# Editing an antibody Fv against a phage minor tail protein

The target is a minor tail protein from unclassified Caudoviricetes.

Target sequence: MAIHSKVSKKKIEDGVRDRKAFNLNGTMFGVEFDEKFPYSNSFRRDVEGATYTINSYQQPVAWFKDGEWFVTERKWGVTTTNHTSNARLAIYNVTGKWPTPVPF

Starting Fv, numbered sequentially along each chain: VH: EVQLQQSGPELVRPGASMKISCKASGYTFTPTNMNWVKQSHGKNLEWIGLINTIVGLISYNQKFKGKATLTVDKSSSTAYMELLSLTSEDSAVYYCARASYDDDGDEDFDYWGQGTTLTVSS VL: QAVVTQESALTTSPGETVTLTCRSSTGAVTTSNDANWVQEKPDHLFTGLIGGTSNRLPGVPARFSGSLIGDKAALTITGAQTEDEAIYFCALTDGLTTVFGGGTKLTVL

Backbone model:
């Protein structure tokens, strides 16, 4: 899986900055919270009240809730771990603060 | 050889619904976005929406919400668009278009179906 | 929703270099807009030429190139040929939404 690249980094950072929707490689998605996005069934309570999610496939890996960014410490596979790391870095680059890690 | 084969031309009555198929061959169906595009009288192109072939994420042009419904059948590598409540304004040529990803993760609209002509008789 | 604007028509001659442009009503076109150029020939034959602003798609002749010029996406045909007479559409993506321009009819005389 090719690695981006200034363009991919910018798309994630714009999502963090403006809550702007994005799609990278058809596998990583930033979306305003929308019950129509096909989230995995396991996320529900852990991200309740989020207004924007960054997702690896159907799994939220970072989210914005009550003015604050959170990031999962859970791991599923290499691709999701890379997406989580990219989201974490984008949040730091945009806000100057690391997102709050959560074990879920 | 990548191919997108669409269903044939249709003549339908106002108020009916109809479903256009787009069968993909010659590549791995995922990960891609299948896009649908309307070409109206006067040759304008309007993007209708996309469906992601892995997770099923759908994004619609606001103009076509309620008009178009996008689905995929992964087992047959076929994308579908259903158009509802047809009027003469829906008469157009409709295309599926594959969006794939380059090495930088940018979207490339690389292959287009042959088009499906829809005529809504008044 | 953004409006994507292209020249309605351009005329060139075989061997000449011609540049088509694509601008957005919402601001400068950047690489994040994944500019795509698509060629339409008779009858309704659509072929992708350029994706991701500048990536020439497989099988596309080397005379076609994509770039950003100022605030616009651009398609340049270096050494136009008579078979390049066609309609050229640009498409700009913003988030999960794509908008097509009105198309440029290129005539090669």
């Amino acid at each position: 899986m090719a690695i981006h690249s200034k363009v991919s980094k910018k798309k994630i950072e714009d999502g963090v900055r403006d809550r702007k929707a994005f799609n990278l490689n058809g596998t990583m998605f930033g979306v305003e919270f929308d019950e129509k996005f096909p989230y995995s069934n396991s996320f529900r309570r852990d991200v309740e009240g989020a207004t924007y999610t960054i997702n690896s496939y159907q799994q939220p890996v970072a989210w914005f809730k009550d003015g604050e960014w959170f990031v999962t410490e859970r791991k599923w596979g290499v691709t999701t771990t890379n997406h989580t790391s990219n989201a974490r870095l984008a949040i730091y680059n945009v806000t100057g603060k690391w997102p709050t890690p959560v074990p879920f | 050889e990548v191919q997108l084969q669409q269903s044939g031309p249709e003549l339908v009555r106002p108020g009916a619904s109809m479903k256009i198929s787009c069968k993909a061959s010659g590549y791995t169906f995922t990960p891609t976005n299948m896009n649908w595009v309307k070409q109206s009288h006067g040759k304008n192109l309007e993007w209708i929406g996309l469906i992601n072939t892995i997770v099923g994420l759908i994004s619609y042009n606001q103009k076509f919400k309620g008009k178009a419904t996008l689905t995929v059948d992964k087992s047959s590598s076929t994308a579908y668009m259903e158009l509802l409540s047809l009027t003469s304004e829906d008469s157009a040529v409709y295309y599926c278009a594959r969006a794939s990803y380059d090495d930088d993760g940018d979207e490339d609209f690389d292959y287009w179906g042959q088009g499906t002509t829809l005529t809504v008789s008044s | 929703q953004a409006v994507v604007t292209q020249e309605s028509a351009l005329t060139t001659s075989p061997g000449e270099t011609v540049t088509l442009t694509c601008r957005s009503s919402t601001g400068a076109v950047t690489t994040s807009n994944d500019a795509n150029w698509v060629q339409e020939k008779p009858d309704h034959l659509f072929t992708g030429l350029i994706g991701g602003t500048s990536n020439r798609l497989p099988g596309v002749p080397a005379r076609f190139s994509g770039s950003l010029i100022g605030d616009k996406a651009a398609l340049t045909i270096t050494g136009a040929q008579t078979e390049d007479e066609a309609i050229y559409f640009c498409a700009l993506t913003d988030g999960l939404t794509t908008v097509f321009g009105g198309g440029t009819k290129l005539t090669v005389l």

Every structure and effect on binding described here comes from computational prediction, not measurement.

## Round 1: heavy-chain proline 31 to lysine; light-chain serine 32 to glycine and glycine 95 to glutamate

Binding after these three edits is predicted to be much weaker, so the starting design remains the current lead. Originally, heavy-chain Pro31 grazes target Asn25, light-chain Ser32 grazes target Val7, Lys10 and Lys11, and light-chain Gly95 lies beside target Lys20 and Ala21. The variant cannot be placed reliably, and such faint contacts do not explain the loss. Exchanging proline and glycine residues may alter loop shape.

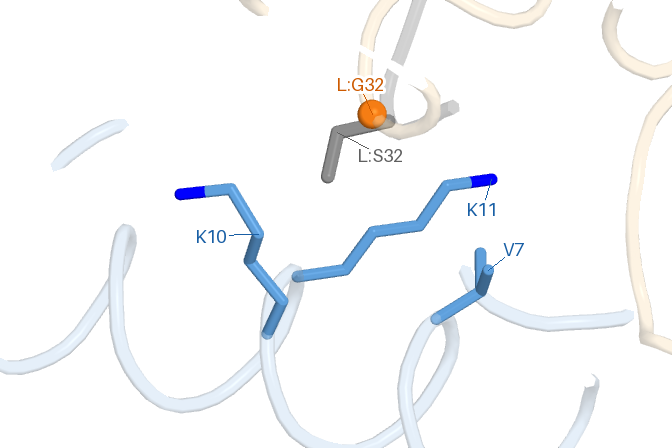
Light-chain serine 32 (old side chain, gray) to glycine (new, orange), with target Val7, Lys10 and Lys11 in blue. Only one of the repeated predictions is pictured each time, with dashes for its possible hydrogen bonds; the text counts only contacts that most of the models share.

## Round 2: heavy-chain glycine 105 to glutamine; light-chain aspartate 94 to phenylalanine

The predicted grip of this variant on the target loosens, and both edits are dropped. Heavy-chain Gln105 lies against target Ile3 and Asn25, where glycine only brushed Asn25. Light-chain Phe94, however, gives up the salt bridge to target Lys20 and finds no lasting partner. The lost charge pair plausibly outweighs the added packing.

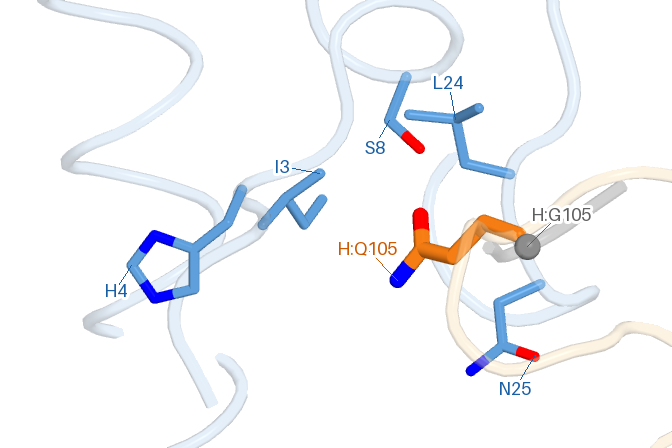
Heavy-chain glycine 105 to glutamine, with target Ile3, His4, Ser8, Leu24 and Asn25.

## Round 3: heavy-chain asparagine 52 to leucine; light-chain glycine 95 to tyrosine

Applied to the current lead, this pair is predicted to yield a much looser binder and is discarded. Heavy-chain Asn52 hydrogen-bonds to the backbone of target Gly26 and rests on target Phe29. Leucine cannot form that side-chain bond, while tyrosine adds bulk near target Lys20 and Ala21. No dependable complex emerges, and either edit could be responsible.

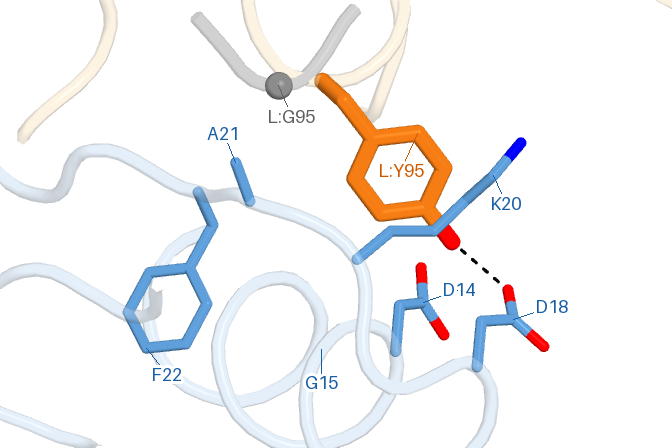
Light-chain glycine 95 to tyrosine, with target residues including Lys20, Ala21 and Phe22.

## Round 4: heavy-chain isoleucine 54 to histidine and aspartate 103 to isoleucine

Computed binding after these edits is weaker, and neither is kept. Heavy-chain Ile54 sits against target Tyr57, whereas heavy-chain Asp103 hardly reaches target Ala2. The more polar histidine may suit the tyrosine ring less well, although the variant's placement is too uncertain to confirm this.

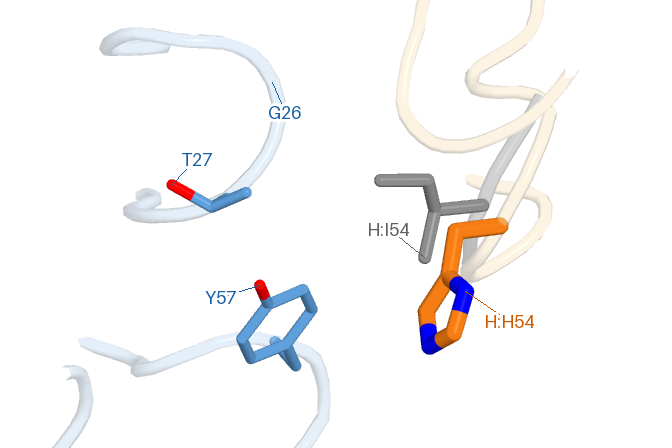
Heavy-chain isoleucine 54 to histidine, with target Gly26, Thr27 and Tyr57.

## Round 5: heavy-chain proline 31 to asparagine and valine 55 to isoleucine

The modelled grip of this variant tightens, and it becomes the current lead. Heavy-chain Ile55 keeps valine's contacts with target Phe29, Pro38, Tyr57 and Gln58 and adds Phe37. Heavy-chain Asn31 has no consistent partner. Elsewhere, heavy-chain Ile54 gains packing against target Gly26 and Thr27, and heavy-chain Asp104 hydrogen-bonds to target Ser5. Isoleucine's extra carbon plausibly fills the largely aromatic patch more completely, though the two edits are not tested separately.

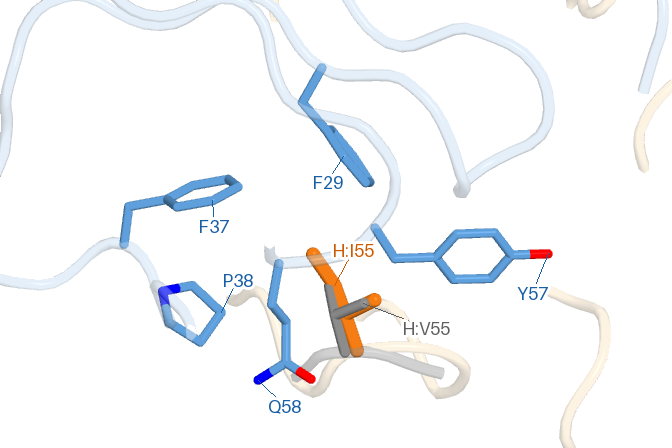
Heavy-chain valine 55 to isoleucine, with target Phe29, Phe37, Pro38, Tyr57 and Gln58.

## Round 6: heavy-chain leucine 57 to phenylalanine and serine 100 to threonine; light-chain glycine 95 to tyrosine

Together these edits are expected to yield a much looser binder, so the current lead stands. Heavy-chain Phe57 retains leucine's contacts with target Phe29 and Phe37 and adds Pro38, while heavy-chain position 100 still makes no stable contact. Light-chain Tyr95 leans on target Lys20, and heavy-chain Asp104 gains packing against target Ser5.

However, heavy-chain Glu107 loses its hydrogen bond to target Asn23, heavy-chain Ile54 leaves target Thr27, and light-chain Thr31 leaves target Val7. Tyrosine at position 95, shared with round 3, may displace the surrounding loops.

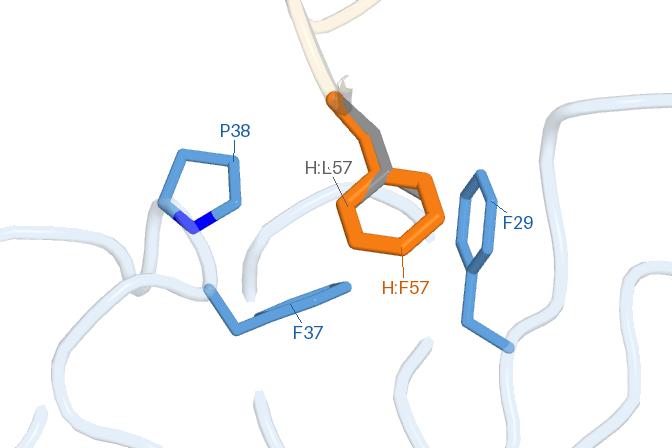
Heavy-chain leucine 57 to phenylalanine, with target Phe29, Phe37 and Pro38.

## Round 7: light-chain threonine 30 to isoleucine and serine 32 to threonine

Predicted binding after these edits is about the same, and they are not adopted. Light-chain position 30 only skims target Lys10 with either residue. Light-chain Ser32, which hydrogen-bonds to target Asp14 in the current lead, gives way to a threonine resting on target Lys10 and Lys11, and light-chain Thr31 loses target Val7. The gains and losses appear to cancel.

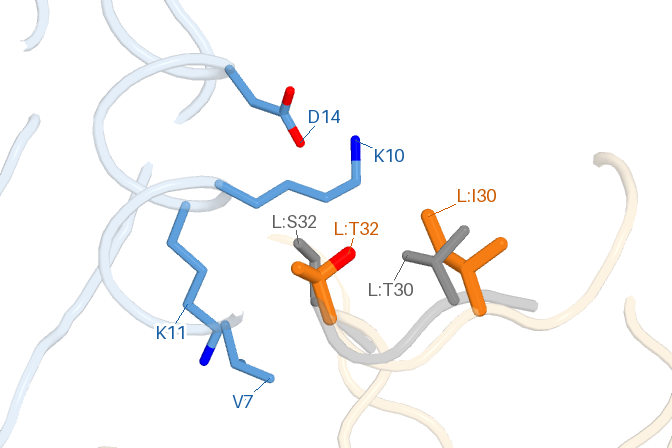
Light-chain serine 32 to threonine and threonine 30 to isoleucine, with target Val7, Lys10, Lys11 and Asp14.

## Round 8: heavy-chain asparagine 52 to phenylalanine and aspartate 106 to asparagine; light-chain aspartate 94 to glutamate

The computed grip of this variant tightens, and all three edits enter the current lead. Heavy-chain Phe52 trades the hydrogen bond to target Gly26 for packing against target Asn23 and Phe29. Heavy-chain Asn106 holds target Lys11 by a hydrogen bond instead of a salt bridge, and light-chain Glu94 preserves the salt bridge to target Lys20.

Light-chain Leu96 gains target Phe22, while heavy-chain Ile54 loses target Gly26 and Thr27 and heavy-chain Tyr101 loses its hydrogen bond to target Asn23. Added nonpolar packing may more than repay the lost polar bonds, but no single edit can be credited.

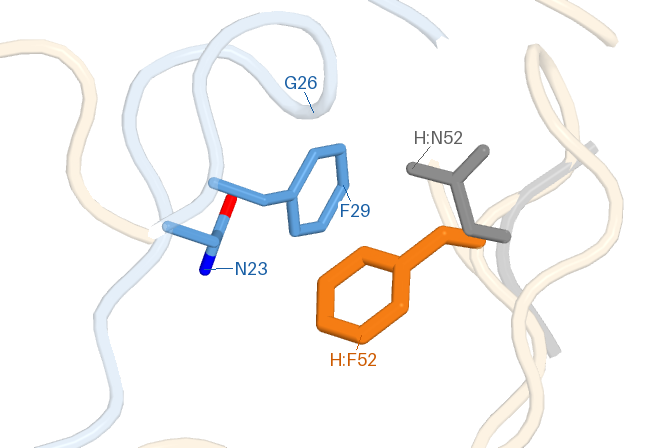
Heavy-chain asparagine 52 to phenylalanine, with target Asn23, Gly26 and Phe29.

## Round 9: heavy-chain phenylalanine 52 to threonine; light-chain threonine 30 to serine and glycine 95 to leucine

This combination is predicted to yield a much looser binder and is set aside. It has no credible bound arrangement. Threonine removes the ring covering target Asn23 and Phe29, and leucine may crowd target Ala21 and Phe22, which glycine just reaches. Light-chain position 30, marginal to target Lys10, seems a less likely cause.

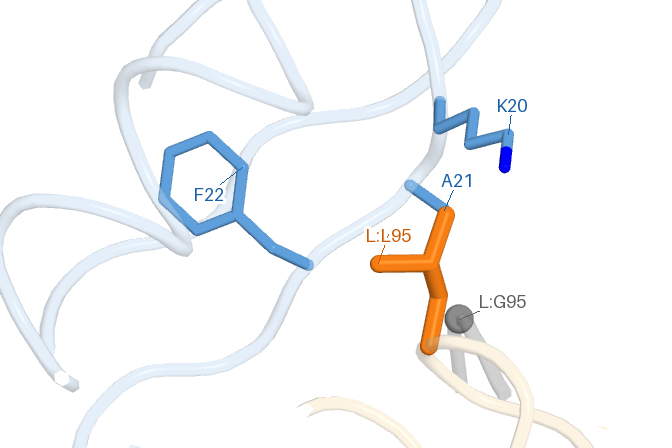
Light-chain glycine 95 to leucine, with target Lys20, Ala21 and Phe22.

## Round 10: heavy-chain leucine 57 to valine; light-chain leucine 96 to alanine

Binding after shortening both leucines is computed to be far weaker, so both are retained. Heavy-chain Leu57 covers target Phe29, Phe37 and Pro38, and light-chain Leu96 covers target Ala21, Phe22 and Asn23. The variant's position is unresolved, but smaller side chains would probably leave both surfaces underfilled.

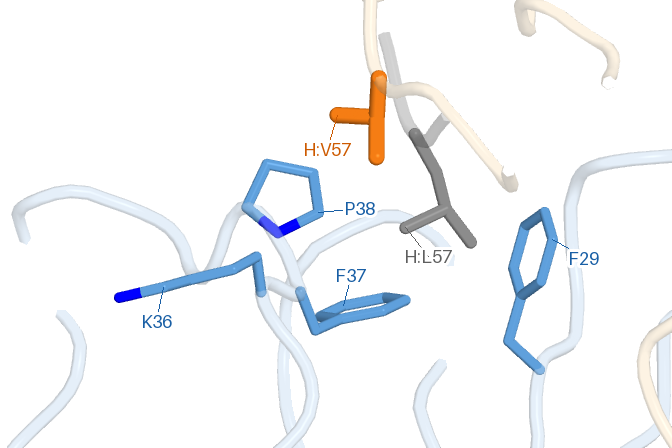
Heavy-chain leucine 57 to valine, superimposed on the earlier design's pose, with target Phe29, Lys36, Phe37 and Pro38.

## Round 11: heavy-chain phenylalanine 52 to aspartate; light-chain threonine 30 to lysine

The predicted grip of this variant loosens sharply, leaving the current lead unchanged. With no trustworthy complex, the reasons are inferred. Aspartate replaces the ring against target Asn23 and Phe29 with a charge that is costly to bury, and the new lysine may repel target Lys10.

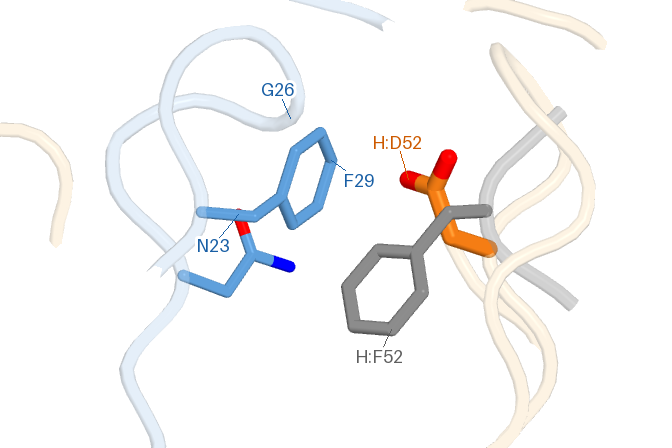
Heavy-chain phenylalanine 52 to aspartate, with target Asn23, Gly26 and Phe29.

## Round 12: heavy-chain tyrosine 101 to asparagine and asparagine 106 to tryptophan; light-chain glutamate 94 to isoleucine

Applied together, these edits yield a far looser binder in the prediction and are rejected. Heavy-chain Tyr101 lies across target Asn25 and Gly26, heavy-chain Asn106 hydrogen-bonds to target Lys11, and light-chain Glu94 pairs with target Lys20. The variant has no reliable placement, and its changes in size and charge probably disrupt all three interactions.

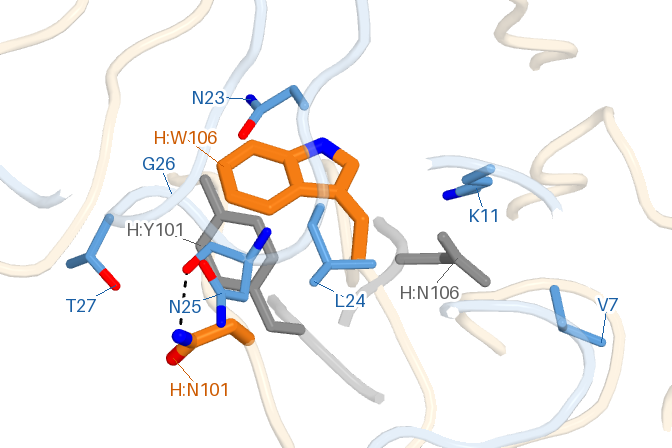
Heavy-chain asparagine 106 to tryptophan and tyrosine 101 to asparagine, with target residues including Lys11, Asn25 and Gly26.

## Round 13: heavy-chain tyrosine 101 to phenylalanine and glutamate 107 to valine; light-chain serine 32 to asparagine

Modelled binding after these edits is much weaker, and none is carried forward. Heavy-chain Phe101 still covers target Asn25 and Gly26, but heavy-chain Val107 cannot keep glutamate's hydrogen bond to target Asn23. Light-chain Asn32 exchanges serine's contact with target Lys11 for packing against Lys10 and a hydrogen bond to Asp14.

Heavy-chain Gly105 shifts its backbone hydrogen bond from target Asn25 to Lys11, and heavy-chain Phe52 gains target Gly26. Meanwhile, the light chain loses its salt bridge to target Lys20 and its packing against target Phe22. The missing polar anchors may account for the decline.

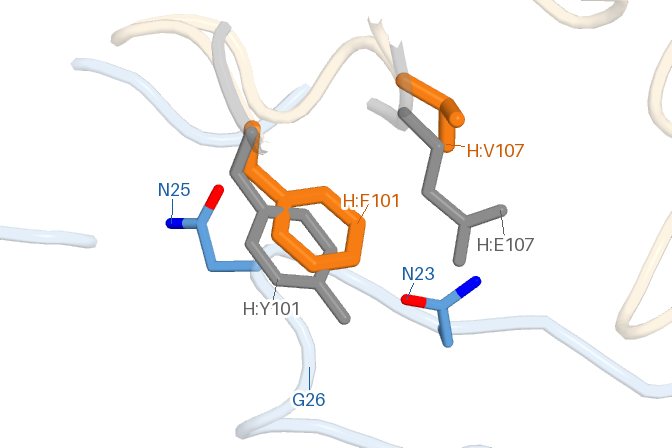
Heavy-chain tyrosine 101 to phenylalanine and glutamate 107 to valine, with target Asn23, Asn25 and Gly26.

## Round 14: heavy-chain isoleucine 55 to leucine and tyrosine 101 to aspartate

The expected grip of this variant loosens greatly, and the current lead stays. Heavy-chain Ile55 fits among target Phe29, Phe37, Pro38, Tyr57 and Gln58, where leucine's different branching may fit poorly. Aspartate also removes the ring over target Asn25 and Gly26. No convincing complex is available to separate these possibilities.

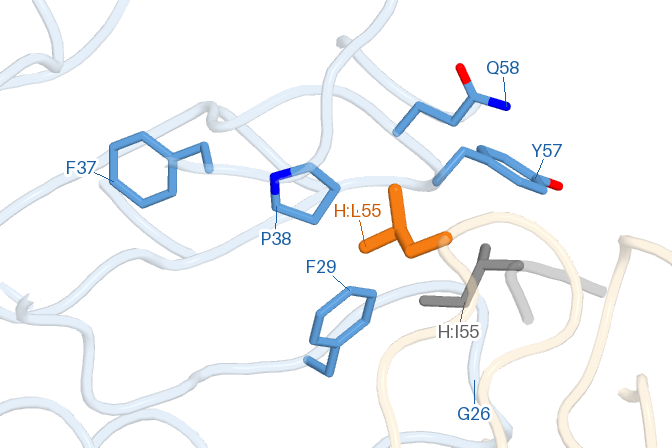
Heavy-chain isoleucine 55 to leucine, with target residues including Phe29, Phe37 and Tyr57.

## Round 15: heavy-chain isoleucine 55 to leucine; light-chain serine 32 to tyrosine

This pair is predicted to yield a much looser binder and is dropped. Its binding geometry is uncertain. Light-chain Ser32 sits against target Lys11, where tyrosine may be too large. A second large loss involving heavy-chain Leu55 suggests that the aromatic patch is sensitive to shape, although leucine is never tested alone.

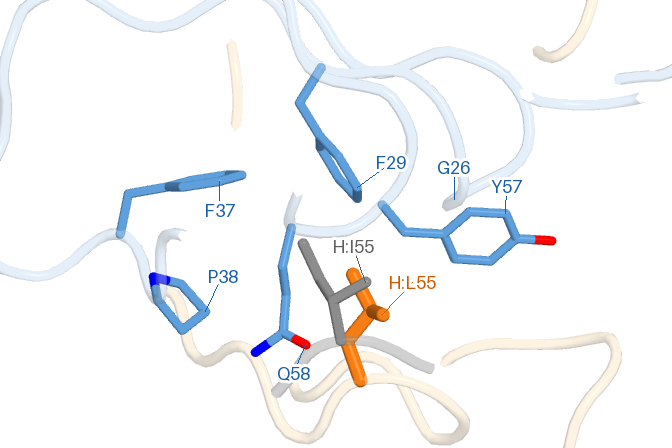
Heavy-chain isoleucine 55 to leucine, with target Gly26, Phe29, Phe37, Pro38, Tyr57 and Gln58.

## Round 16: heavy-chain glutamate 107 to aspartate; light-chain aspartate 34 to tyrosine and glycine 95 to threonine

Binding after these edits is predicted to be far weaker, and none is kept. The shorter heavy-chain Asp107 may fail to reach target Asn23. Light-chain Tyr34 removes a negative charge near target Lys11, and light-chain Thr95 adds a branched side chain beside target Ala21 and Phe22. These explanations are tentative because the variant cannot be positioned with confidence.

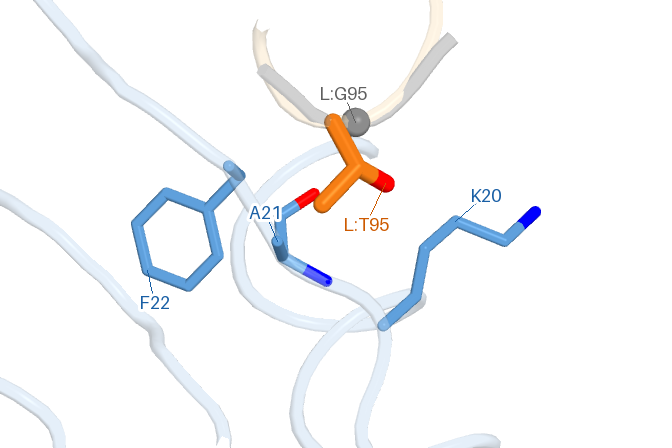
Light-chain glycine 95 to threonine, superimposed on the earlier design's pose, with target Lys20, Ala21 and Phe22.

## Round 17: heavy-chain leucine 57 to phenylalanine and isoleucine 58 to alanine

The predicted grip of this variant tightens, making it the current lead. Heavy-chain Phe57 keeps target Phe29, Phe37 and Pro38 and extends to Val31. Heavy-chain position 58 has no persistent target contact before or after, so any contribution is probably indirect. Heavy-chain Gly105 moves its backbone hydrogen bond from target Asn25 to Lys11, while heavy-chain Asp104 and Asn106 lose their bonds to target Ser5 and Lys11, respectively.

Broader hydrophobic coverage plausibly outweighs those losses. The same phenylalanine appears in round 6, suggesting that the decline there arises from its companion edits or the different background.

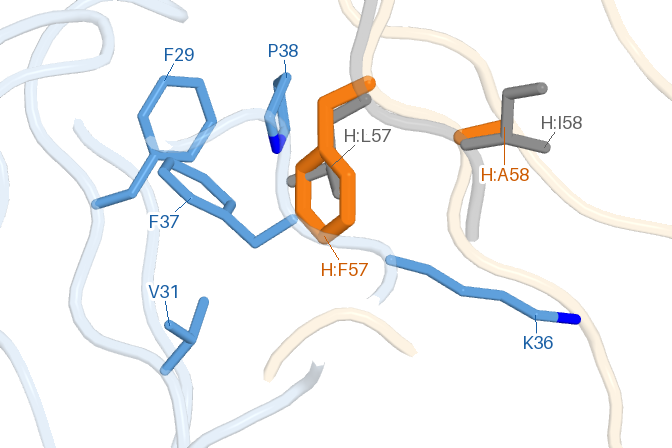
Heavy-chain leucine 57 to phenylalanine and isoleucine 58 to alanine, with target Phe29, Val31, Lys36, Phe37 and Pro38.

## The final design and what the target favors

The round 17 design is the best overall and is predicted to bind far more strongly than the start. It carries the edits of rounds 5, 8 and 17.

Final Fv: VH: EVQLQQSGPELVRPGASMKISCKASGYTFTNTNMNWVKQSHGKNLEWIGLIFTIIGFASYNQKFKGKATLTVDKSSSTAYMELLSLTSEDSAVYYCARASYDDDGNEDFDYWGQGTTLTVSS VL: QAVVTQESALTTSPGETVTLTCRSSTGAVTTSNDANWVQEKPDHLFTGLIGGTSNRLPGVPARFSGSLIGDKAALTITGAQTEDEAIYFCALTEGLTTVFGGGTKLTVL

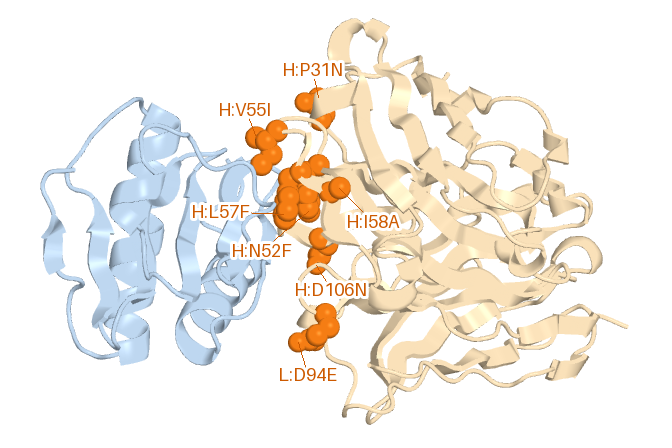
The final complex, with the target pale blue, the binder pale orange and side chains that differ from the start as orange spheres.

The predictions favor a hydrophobic second heavy-chain loop against the target patch around Phe29, Phe37, Pro38 and Tyr57, with phenylalanine at heavy-chain positions 52 and 57 and isoleucine at 54 and 55. Beside it, they favor a ring at heavy-chain 101 over target Asn25 and Gly26, and leucine at light-chain 96 against target Ala21 to Asn23. The polar anchors are an acidic residue at light-chain 94 for target Lys20, heavy-chain Glu107 for target Asn23, and the heavy-chain Gly105 backbone for target Lys11.

The predictions disfavor shrinking or charging the hydrophobic contacts, placing leucine at heavy-chain 55, and removing the acidic anchors. They also favor keeping light-chain Gly95, since every variant that replaces it fares far worse despite glycine's slight contacts. Because all edits are tested in combination, each preference for a single position remains an inference.